Researcher: The target is a winged helix-turn-helix domain-containing protein from Nocardioides: MPDEPRRLKDPRELRAIAHPLRMAILEQLTMHGPLTATELSERLGESPANCSWHLRKLAEHNFVEEAESTGGRRRPWQVSSIGMGWNQEDDADAETLMAGHALTRMWLERWVDRFLTAEQAVADKPEWRRAATLSQSATWLTADELAEMNAEMSAVMMRHLDRLEDPSKRPEGAQLCELVGWGAPVDPSIAGESR

The starting nanobody, numbered sequentially along its chain, is: QVQLVESGGGLVQAGGSLRLSCAASGSTFFIFLMGWYRQAPGKERELVAAINVISGSTYYADSVKGRFTISRDNAKNTVYLQMNSLKPEDTAVYYCAALAFGFFYAYWGQGTQVTVSS

Co-folded model of the target and the binder:
């Protein structure tokens, strides 16, 4: 079997993962897998039958697979080899582009929901409330300048990546934090400029 | 699980060059950023170079700009760090890392030693 990363070019594959519960399943299996459908249902607050149905949908497109059971438990599920990206093909057809946009929308919605939940959770914790923030800036950039600034933002987000899996590197009082950012061209009419 | 395996480290004289490789294997998923970190004795681990494996965009720390080049070979699921004009200050263990898109998980290699003698 090839060891190459799979690029998600098929709109059916993109649609298979562009679903909130299926993405949550992939997230749990990535971080904590292998897990049974029952274990997933407990973690996600869903019925085991619904989790099983979605696991089978993911398996149809090779995003997950059953793993070997240990000790007589039902067979758990794990992430199988999957692709690394979407929306990077210069010549992708309209169906593929639309499916990729749907996936992007789903990720953005997940990140917004987590941020709004965090705002509520820190409402009575002034130091965390001050640290959690929204920021927005706008300026005129070339495409190359935008790419450079986006790469710099990514590097900032990667600064303490080694703390993610190594508790010994976490300072006292550290909490898990999510950093999200993007830069994109916008319609110049937002700034009141004519074309 | 994704395994990252670094290679290409070693001993080199100042002014020399080395090329590090980081090959990813195993069960993969939404990896979108890969990077090289280094850790010198008594110092914190620092990001040296990064690449978005989807767009190809790159980042370099100021200390290595113009001397180091990160690149990718998507067919081999491998990223490279070409290190030119090496200085004794570049002596460190170099680690490859990969960030899984949208998940709270990152993968690390075991590290490869680079030693630059004066």
């Amino acid at each position: 079997m090839p060891d190459e990363p799979r690029r998600l070019k098929d709109p059916r594959e993109l649609r298979a993962i562009a679903h909130p519960l299926r993405m949550a399943i992939l997230e749990q299996l990535t971080m904590h897998g292998p897990l049974t459908a029952t274990e997933l249902s407990e973690r996600l607050g869903e019925s085991p039958a619904n989790c099983s149905w979605h696991l089978r949908k993911l398996a149809e497109h090779n995003f997950v697979e059953e793993a070997e059971s240990t000790g007589g438990r039902r067979r758990p599920w794990q992430v199988s080899s999957i692709g690394m990206g979407w929306n990077q093909e210069d010549d992708a057809d309209a169906e593929t582009l639309m499916a990729g946009h749907a996936l992007t929308r789903m990720w953005l919605e997940r990140w917004v929901d987590r941020f709004l939940t965090a705002e509520q959770a820190v409402a009575d914790k002034p130091e965390w409330r001050r640290a959690a923030t929204l920021s927005q800036s706008a300026t005129w950039l070339t495409a190359d300048e935008l790419a450079e600034m986006n790469a710099e933002m990514s590097a900032v987000m990667m600064r303490h990546l080694d703390r993610l899996e190594d508790p010994s590197k976490r300072p006292e009082g550290a909490q898990l934090c999510e950093l999200v950012g993007w830069g994109a061209p916008v319609d110049p009419s937002i700034a009141g400029e004519s074309r | 699980q994704v395994q990252l395996v670094e290679s290409g480290g070693g001993l080199v004289q100042a002014g020399g060059s080395l090329r590090l490789s980081c090959a990813a294997s195993g069960s993969t998923f939404f990896i979108f950023l890969m990077g090289w970190y280094r850790q010198a004795p008594g110092k914190e681990r620092e990001l040296v170079a990064a690449i978005n494996v989807i767009s190809g965009s790159t980042y370099y720390a100021d200390s290595v700009k113009g001397r180091f080049t990160i690149s990718r070979d998507n067919a081999k699921n491998t990223v490279y760090l070409q290190m030119n004009s090496l200085k004794p200050e570049d002596t460190a263990v170099y680690y490859c890392a990969a960030l899984a898109f949208g998940f709270f998980y990152a993968y690390w290699g075991q590290g490869t030693q680079v030693t630059v003698s004066s």

Modeller: All structures and binding outcomes here are computed, with no measurements behind them.

Researcher: What happens to binding when the nanobody carries Val53→His/Phe101→Met?

Modeller: Binding is predicted to deteriorate, so the starting design remains the parent. In CDR2, His53 loses valine's backbone hydrogen bond to target Arg7. In CDR3, Met101 still meets target Trp86, Trp107 and Trp111, though perhaps less snugly than a flat ring. Either mutation could be responsible.

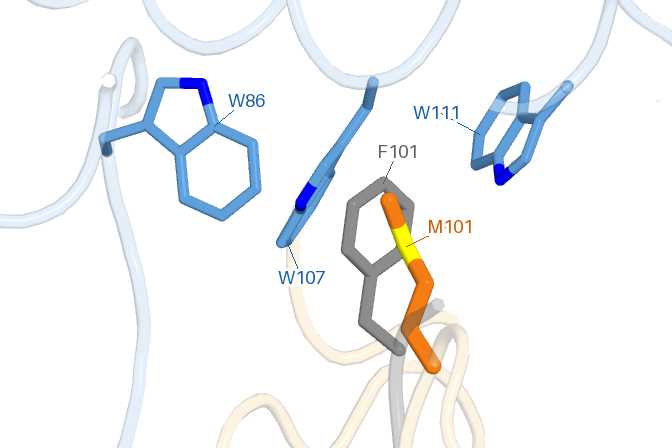
Phe101→Met is shown with the old side chain gray, the new one orange, and target Trp86, Trp107 and Trp111 blue. Each close-up shows one of several predicted models, with close polar atoms joined by dashes; the text counts only contacts that most of the models share.

Researcher: Suppose Met34→Leu/Ile54→Asn comes next. What happens to binding?

Modeller: Predicted binding increases, and this becomes the parent. In CDR1, Leu34 grazes target Met158, where methionine had no steady contact. In CDR2, Ile54 rested against target Gly85 and Gln88; Asn54 lightly touches those plus Arg7 and Trp86, and its amide may suit that loop's polar backbone. Binder Leu99 also gains target Leu161, while binder Leu47 and Ala50 lose Met158. Neither mutation can take sole credit.

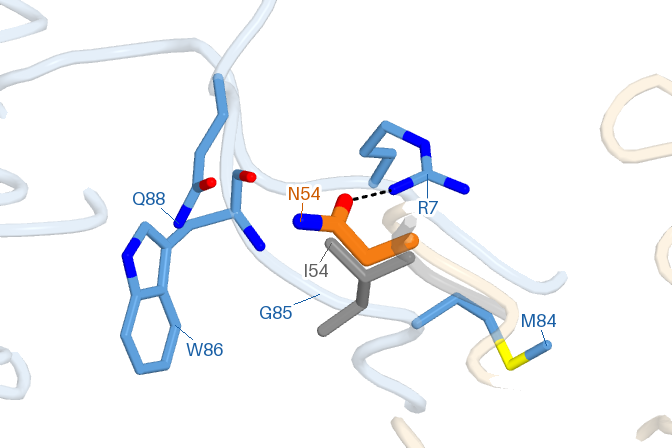
Ile54→Asn is shown with target Arg7, Gly85, Trp86 and Gln88.

Researcher: Relative to this parent, is Tyr105→Lys a tighter or looser binder?

Modeller: Tighter, by prediction, so it joins the parent. This CDR3 position keeps its contacts with target Thr30 and Glu165, and lysine adds a salt bridge to Glu165. That charge pairing, unavailable to tyrosine, probably explains the gain.

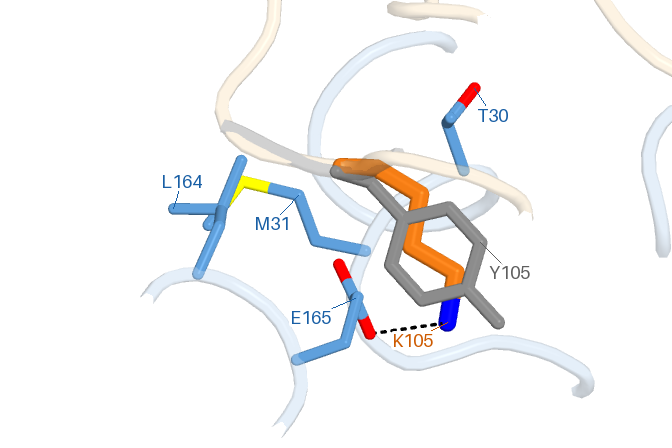
Tyr105→Lys is shown with target Thr30 and Glu165.

Researcher: Tell me what Ser55→Ala does to affinity.

Modeller: It leaves predicted affinity about unchanged, and the parent keeps serine. Neither residue makes steady target contact from this CDR2 position, so the hydroxyl seems dispensable.

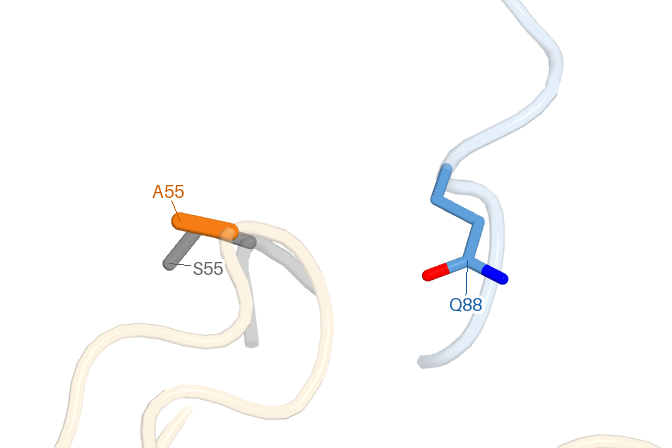
Ser55→Ala is shown with target Gln88.

Researcher: Would Gly26→Ile/Phe104→Met be preferred over the parent?

Modeller: No, the parent is predicted to bind better. In CDR1, Ile26 reaches target Ser81, but binder Thr28 loses its packing against target Ile82. In CDR3, Met104 retains target Met31, Leu176 and Glu178 but loses Arg114. Aromatic rings pair well with arginine, so that loss may matter, although the mutations aren't separated.

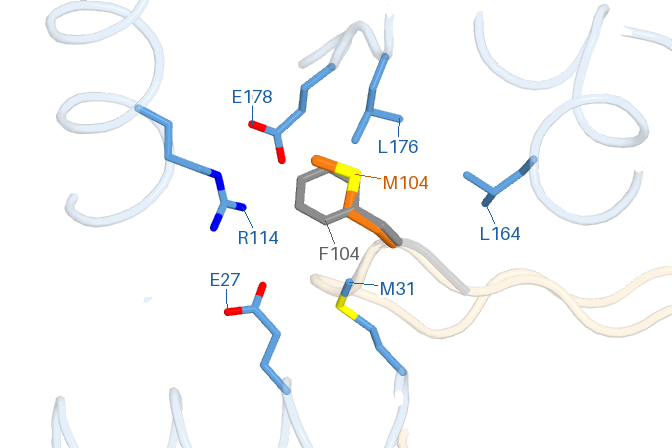
Phe104→Met is shown with target Met31, Arg114, Leu176 and Glu178.

Researcher: What happens when the binder carries Phe30→Tyr?

Modeller: Binding is expected to stay level, so the parent stands. In CDR1, Phe30 lies against target Leu8, Ile17 and Trp86. Tyrosine trades Ile17 for target Phe63, Gly83 and Gly85, and binder Ile31 gains a backbone hydrogen bond with Gly85. The added contacts bring no evident benefit.

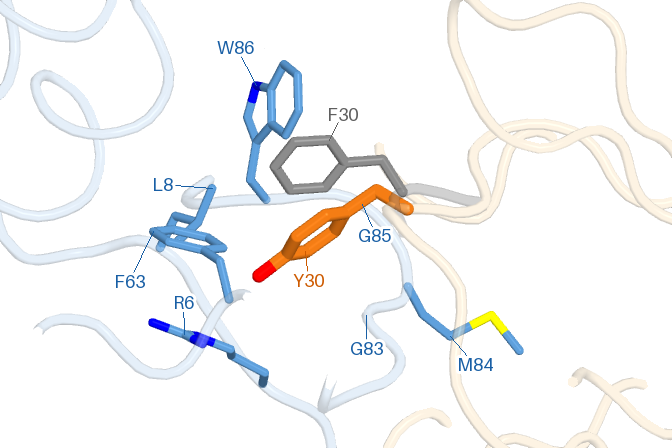
Phe30→Tyr is shown with target Leu8, Phe63, Gly83, Gly85 and Trp86.

Researcher: And if Leu33→Gln is introduced?

Modeller: Computed binding stays put, and leucine is retained. In CDR1, Leu33 sits against target Ser154 and Met158 on a helix. Glutamine keeps Met158 and hydrogen-bonds to Ser154, plausibly an even exchange of nonpolar packing for a polar bond.

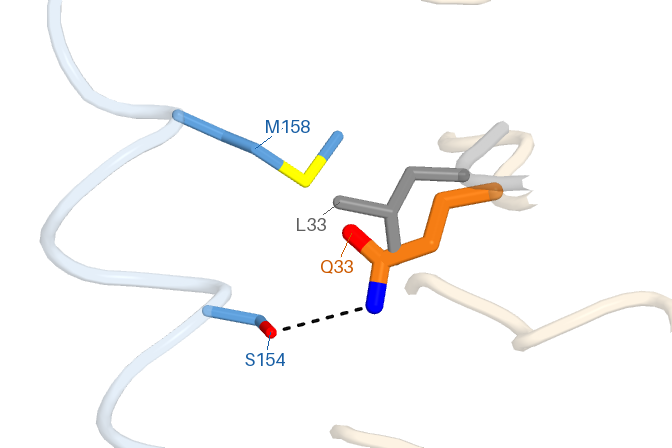
Leu33→Gln is shown with target Ser154 and Met158.

Researcher: Is Phe32→Leu/Phe101→Ile tighter or looser than the parent?

Modeller: Looser in the predictions, so both are dropped. In CDR1, Leu32 gives up the ring's contacts with target Gly85 and Trp86. Ile101 keeps target Trp86 and Trp111 but misses Trp107. Smaller aliphatic side chains may cover these tryptophans poorly, though the cost can't be assigned to one position.

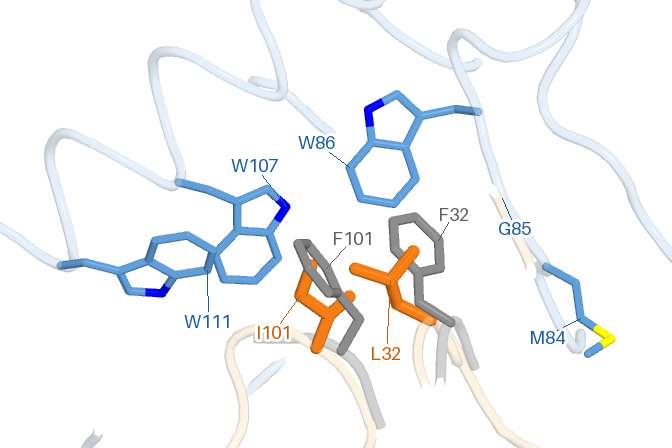
Phe32→Leu/Phe101→Ile is shown with target Gly85, Trp86, Trp107 and Trp111.

Researcher: What does Phe101→Arg do to affinity?

Modeller: It lowers predicted affinity, and the parent stays. Arginine reaches target Trp107 and Trp111 but loses Trp86. Contacts shift elsewhere too, with binder Leu33 leaving target Ser154. This round isolates position 101 and suggests that the tryptophan cluster prefers a hydrophobic ring to a charged, flexible chain.

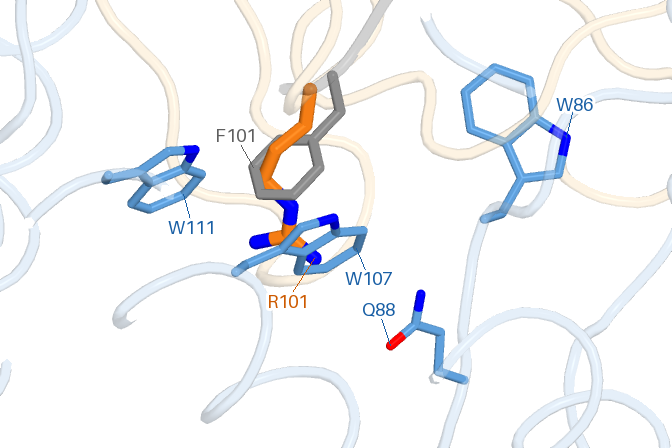
Phe101→Arg is shown with target Trp86, Trp107 and Trp111.

Researcher: Would Gly102→Ile/Phe103→Tyr be preferred for engaging the target?

Modeller: No, the parent is predicted to bind far better. In CDR3, Ile102 presses on target Glu27 and Trp107, which glycine only skimmed. Phe103 contacted target Met23, Leu26, Glu27, Thr30 and Trp107; tyrosine keeps only Glu27. Binder Lys105 also loses its salt bridge. The added bulk, the hydroxyl or both may unseat the loop.

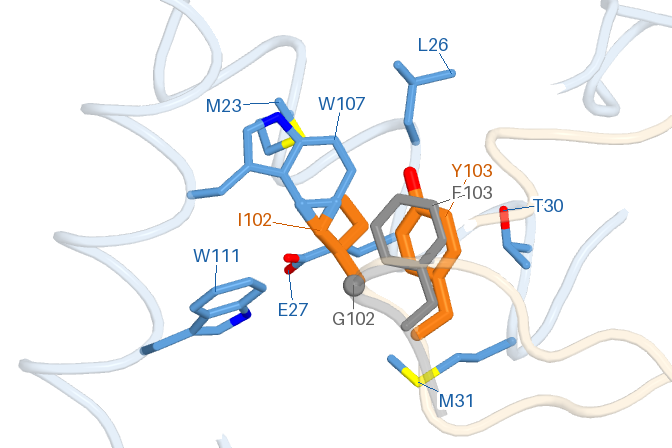
Gly102→Ile/Phe103→Tyr is shown with target Met23, Leu26, Glu27, Thr30 and Trp107.

Researcher: What happens to binding with Gly26→Arg/Phe32→Ser?

Modeller: It is predicted to stay level, and neither is kept. Arg26 finds no steady partner, Ser32 loses target Gly85 and Trp86, and binder Thr28 loses packing against target Ile82. The contacts don't explain this tolerance, but it hints that Phe101→Ile was the costlier partner of Phe32→Leu.

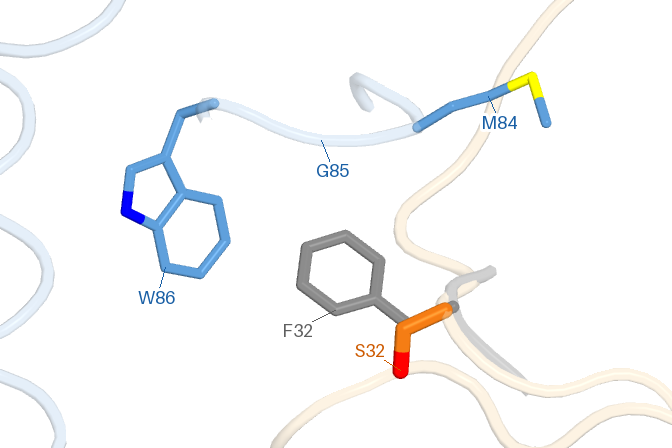
Phe32→Ser is shown with target Met84, Gly85 and Trp86.

Researcher: Suppose Gly102→Glu goes in. How does binding respond?

Modeller: Modelled binding decreases, so glycine stays. Glutamate forms salt bridges with target Arg110 and Arg114 and a hydrogen bond to Trp111. However, binder Phe103, Phe104 and Lys105 lose target Trp107, Met31 and Thr30, respectively. Accommodating the side chain seems to cost its neighbours more than the charge pairing returns.

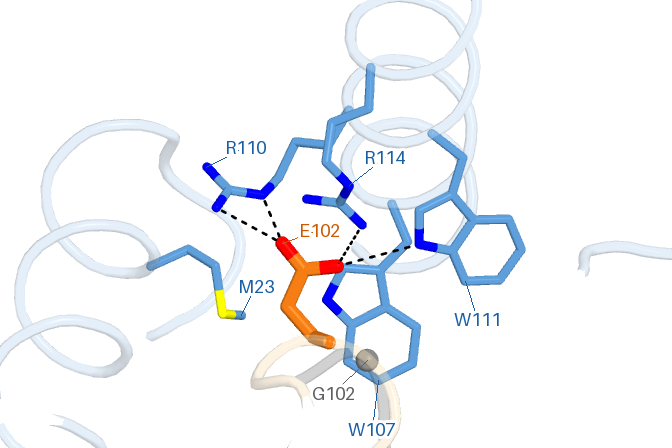
Gly102→Glu is shown with target Trp107, Arg110, Trp111 and Arg114.

Researcher: Compared with the parent, is Ile31→Tyr/Phe101→Leu tighter or looser?

Modeller: It is computed to be looser and is set aside. In CDR1, residue 31 only brushes the target either way. Leu101 still meets the target's tryptophan cluster, but binder Phe103 loses target Trp107, and binder Lys105 loses packing against target Glu165. Leucine may seat CDR3 differently, though Tyr31 could contribute.

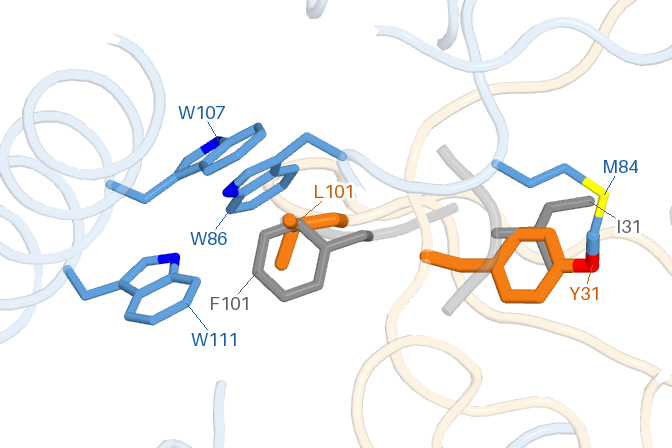
Ile31→Tyr/Phe101→Leu is shown with target Met84, Trp86, Trp107 and Trp111.

Researcher: Would Phe103→Tyr/Ala106→Pro be preferred over the parent?

Modeller: No, predicted binding is far worse, and the parent stands. The variant can't be placed reliably on the target, so its contacts are unknown. In the parent's CDR3, Ala106 touches target Leu161 and makes a backbone hydrogen bond to Glu165, which proline, lacking an amide hydrogen, could disrupt. Tyr103 is also suspect, having now appeared in two large setbacks, though never alone.

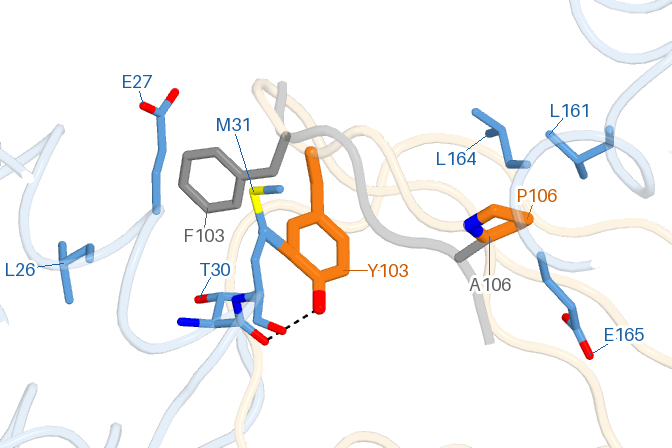
Phe103→Tyr/Ala106→Pro is shown with target Leu26, Glu27, Thr30, Leu161 and Glu165.

Researcher: What happens when the binder carries Phe29→His/Asn54→Asp?

Modeller: Expected binding stays about level, leaving the parent in place. In CDR1, His29 swaps target Leu26 for a hydrogen bond to Thr30, keeping its backbone bond with Gly83. The parent's Asn54 hydrogen-bonds to the backbone of target Trp86 and touches Gln88; aspartate instead forms a salt bridge with target Arg7 and touches Asn87. These exchanges may balance out.

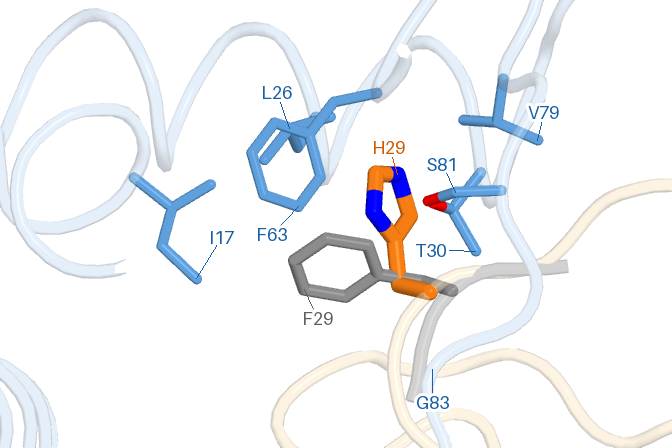
Phe29→His is shown with target Leu26, Thr30 and Gly83.

Researcher: Tell me what Asn54→Gly/Phe103→Leu does to affinity.

Modeller: It lowers computed affinity, so neither is adopted. Gly54 loses the hydrogen bond to target Trp86. Leu103 retains target Glu27 and Thr30 but loses the hydrophobic Met23, Leu26 and Trp107, perhaps because it is too small to span them. Either loss could account for the result.

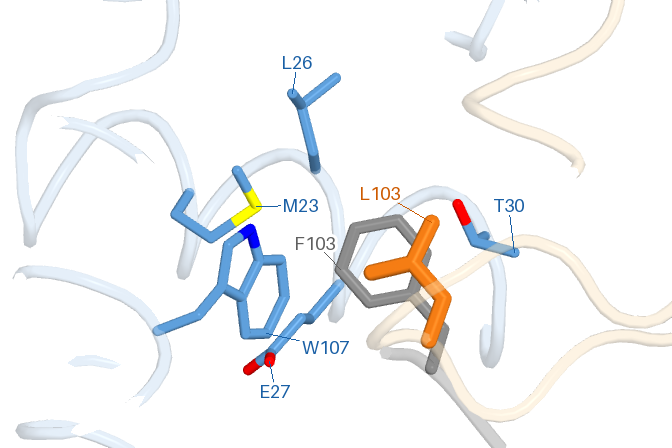
Phe103→Leu is shown with target Met23, Leu26, Glu27, Thr30 and Trp107.

Researcher: Which design comes out best overall?

Modeller: The predictions favor the one carrying Met34→Leu/Ile54→Asn/Tyr105→Lys: QVQLVESGGGLVQAGGSLRLSCAASGSTFFIFLLGWYRQAPGKERELVAAINVNSGSTYYADSVKGRFTISRDNAKNTVYLQMNSLKPEDTAVYYCAALAFGFFKAYWGQGTQVTVSS

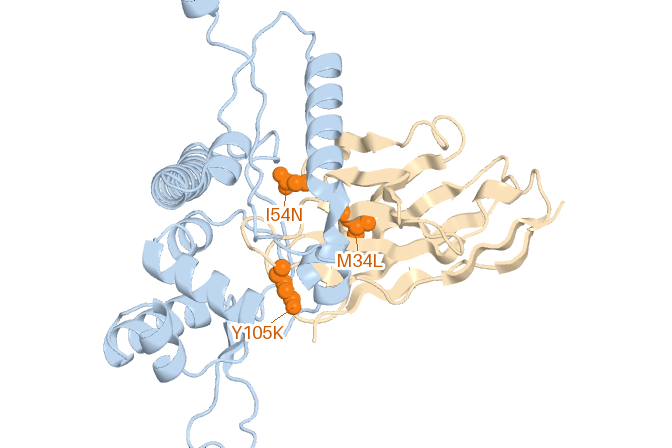
The whole complex is shown with the target pale blue, the binder pale orange, and binder Leu34, Asn54 and Lys105 as orange spheres.

Researcher: What does this target want from a binder?

Modeller: The predictions favor an aromatic CDR3: Phe101 against the target's tryptophan cluster, Phe103 spanning target Met23, Leu26 and Trp107, and Phe104 beside target Arg114. Of those, only position 101 was changed alone. They also favor glycine at 102 and a positive charge at 105 facing target Glu165.

Outside CDR3, they favor Leu34 together with a polar Asn54. Binder Thr28 and Phe29 hold the target's Ser81–Gly83 stretch through backbone hydrogen bonds, while framework Tyr37, Trp108 and CDR2's Tyr59 lie against helical target residues, although those three and Thr28 were never varied. Binder positions 30, 33 and 55 tolerate the single mutations tried.

The predictions argue against replacing the CDR3 phenylalanines, crowding position 102 or, less certainly, putting proline at 106. Even new salt bridges appear not to pay when they disturb the packing of that loop.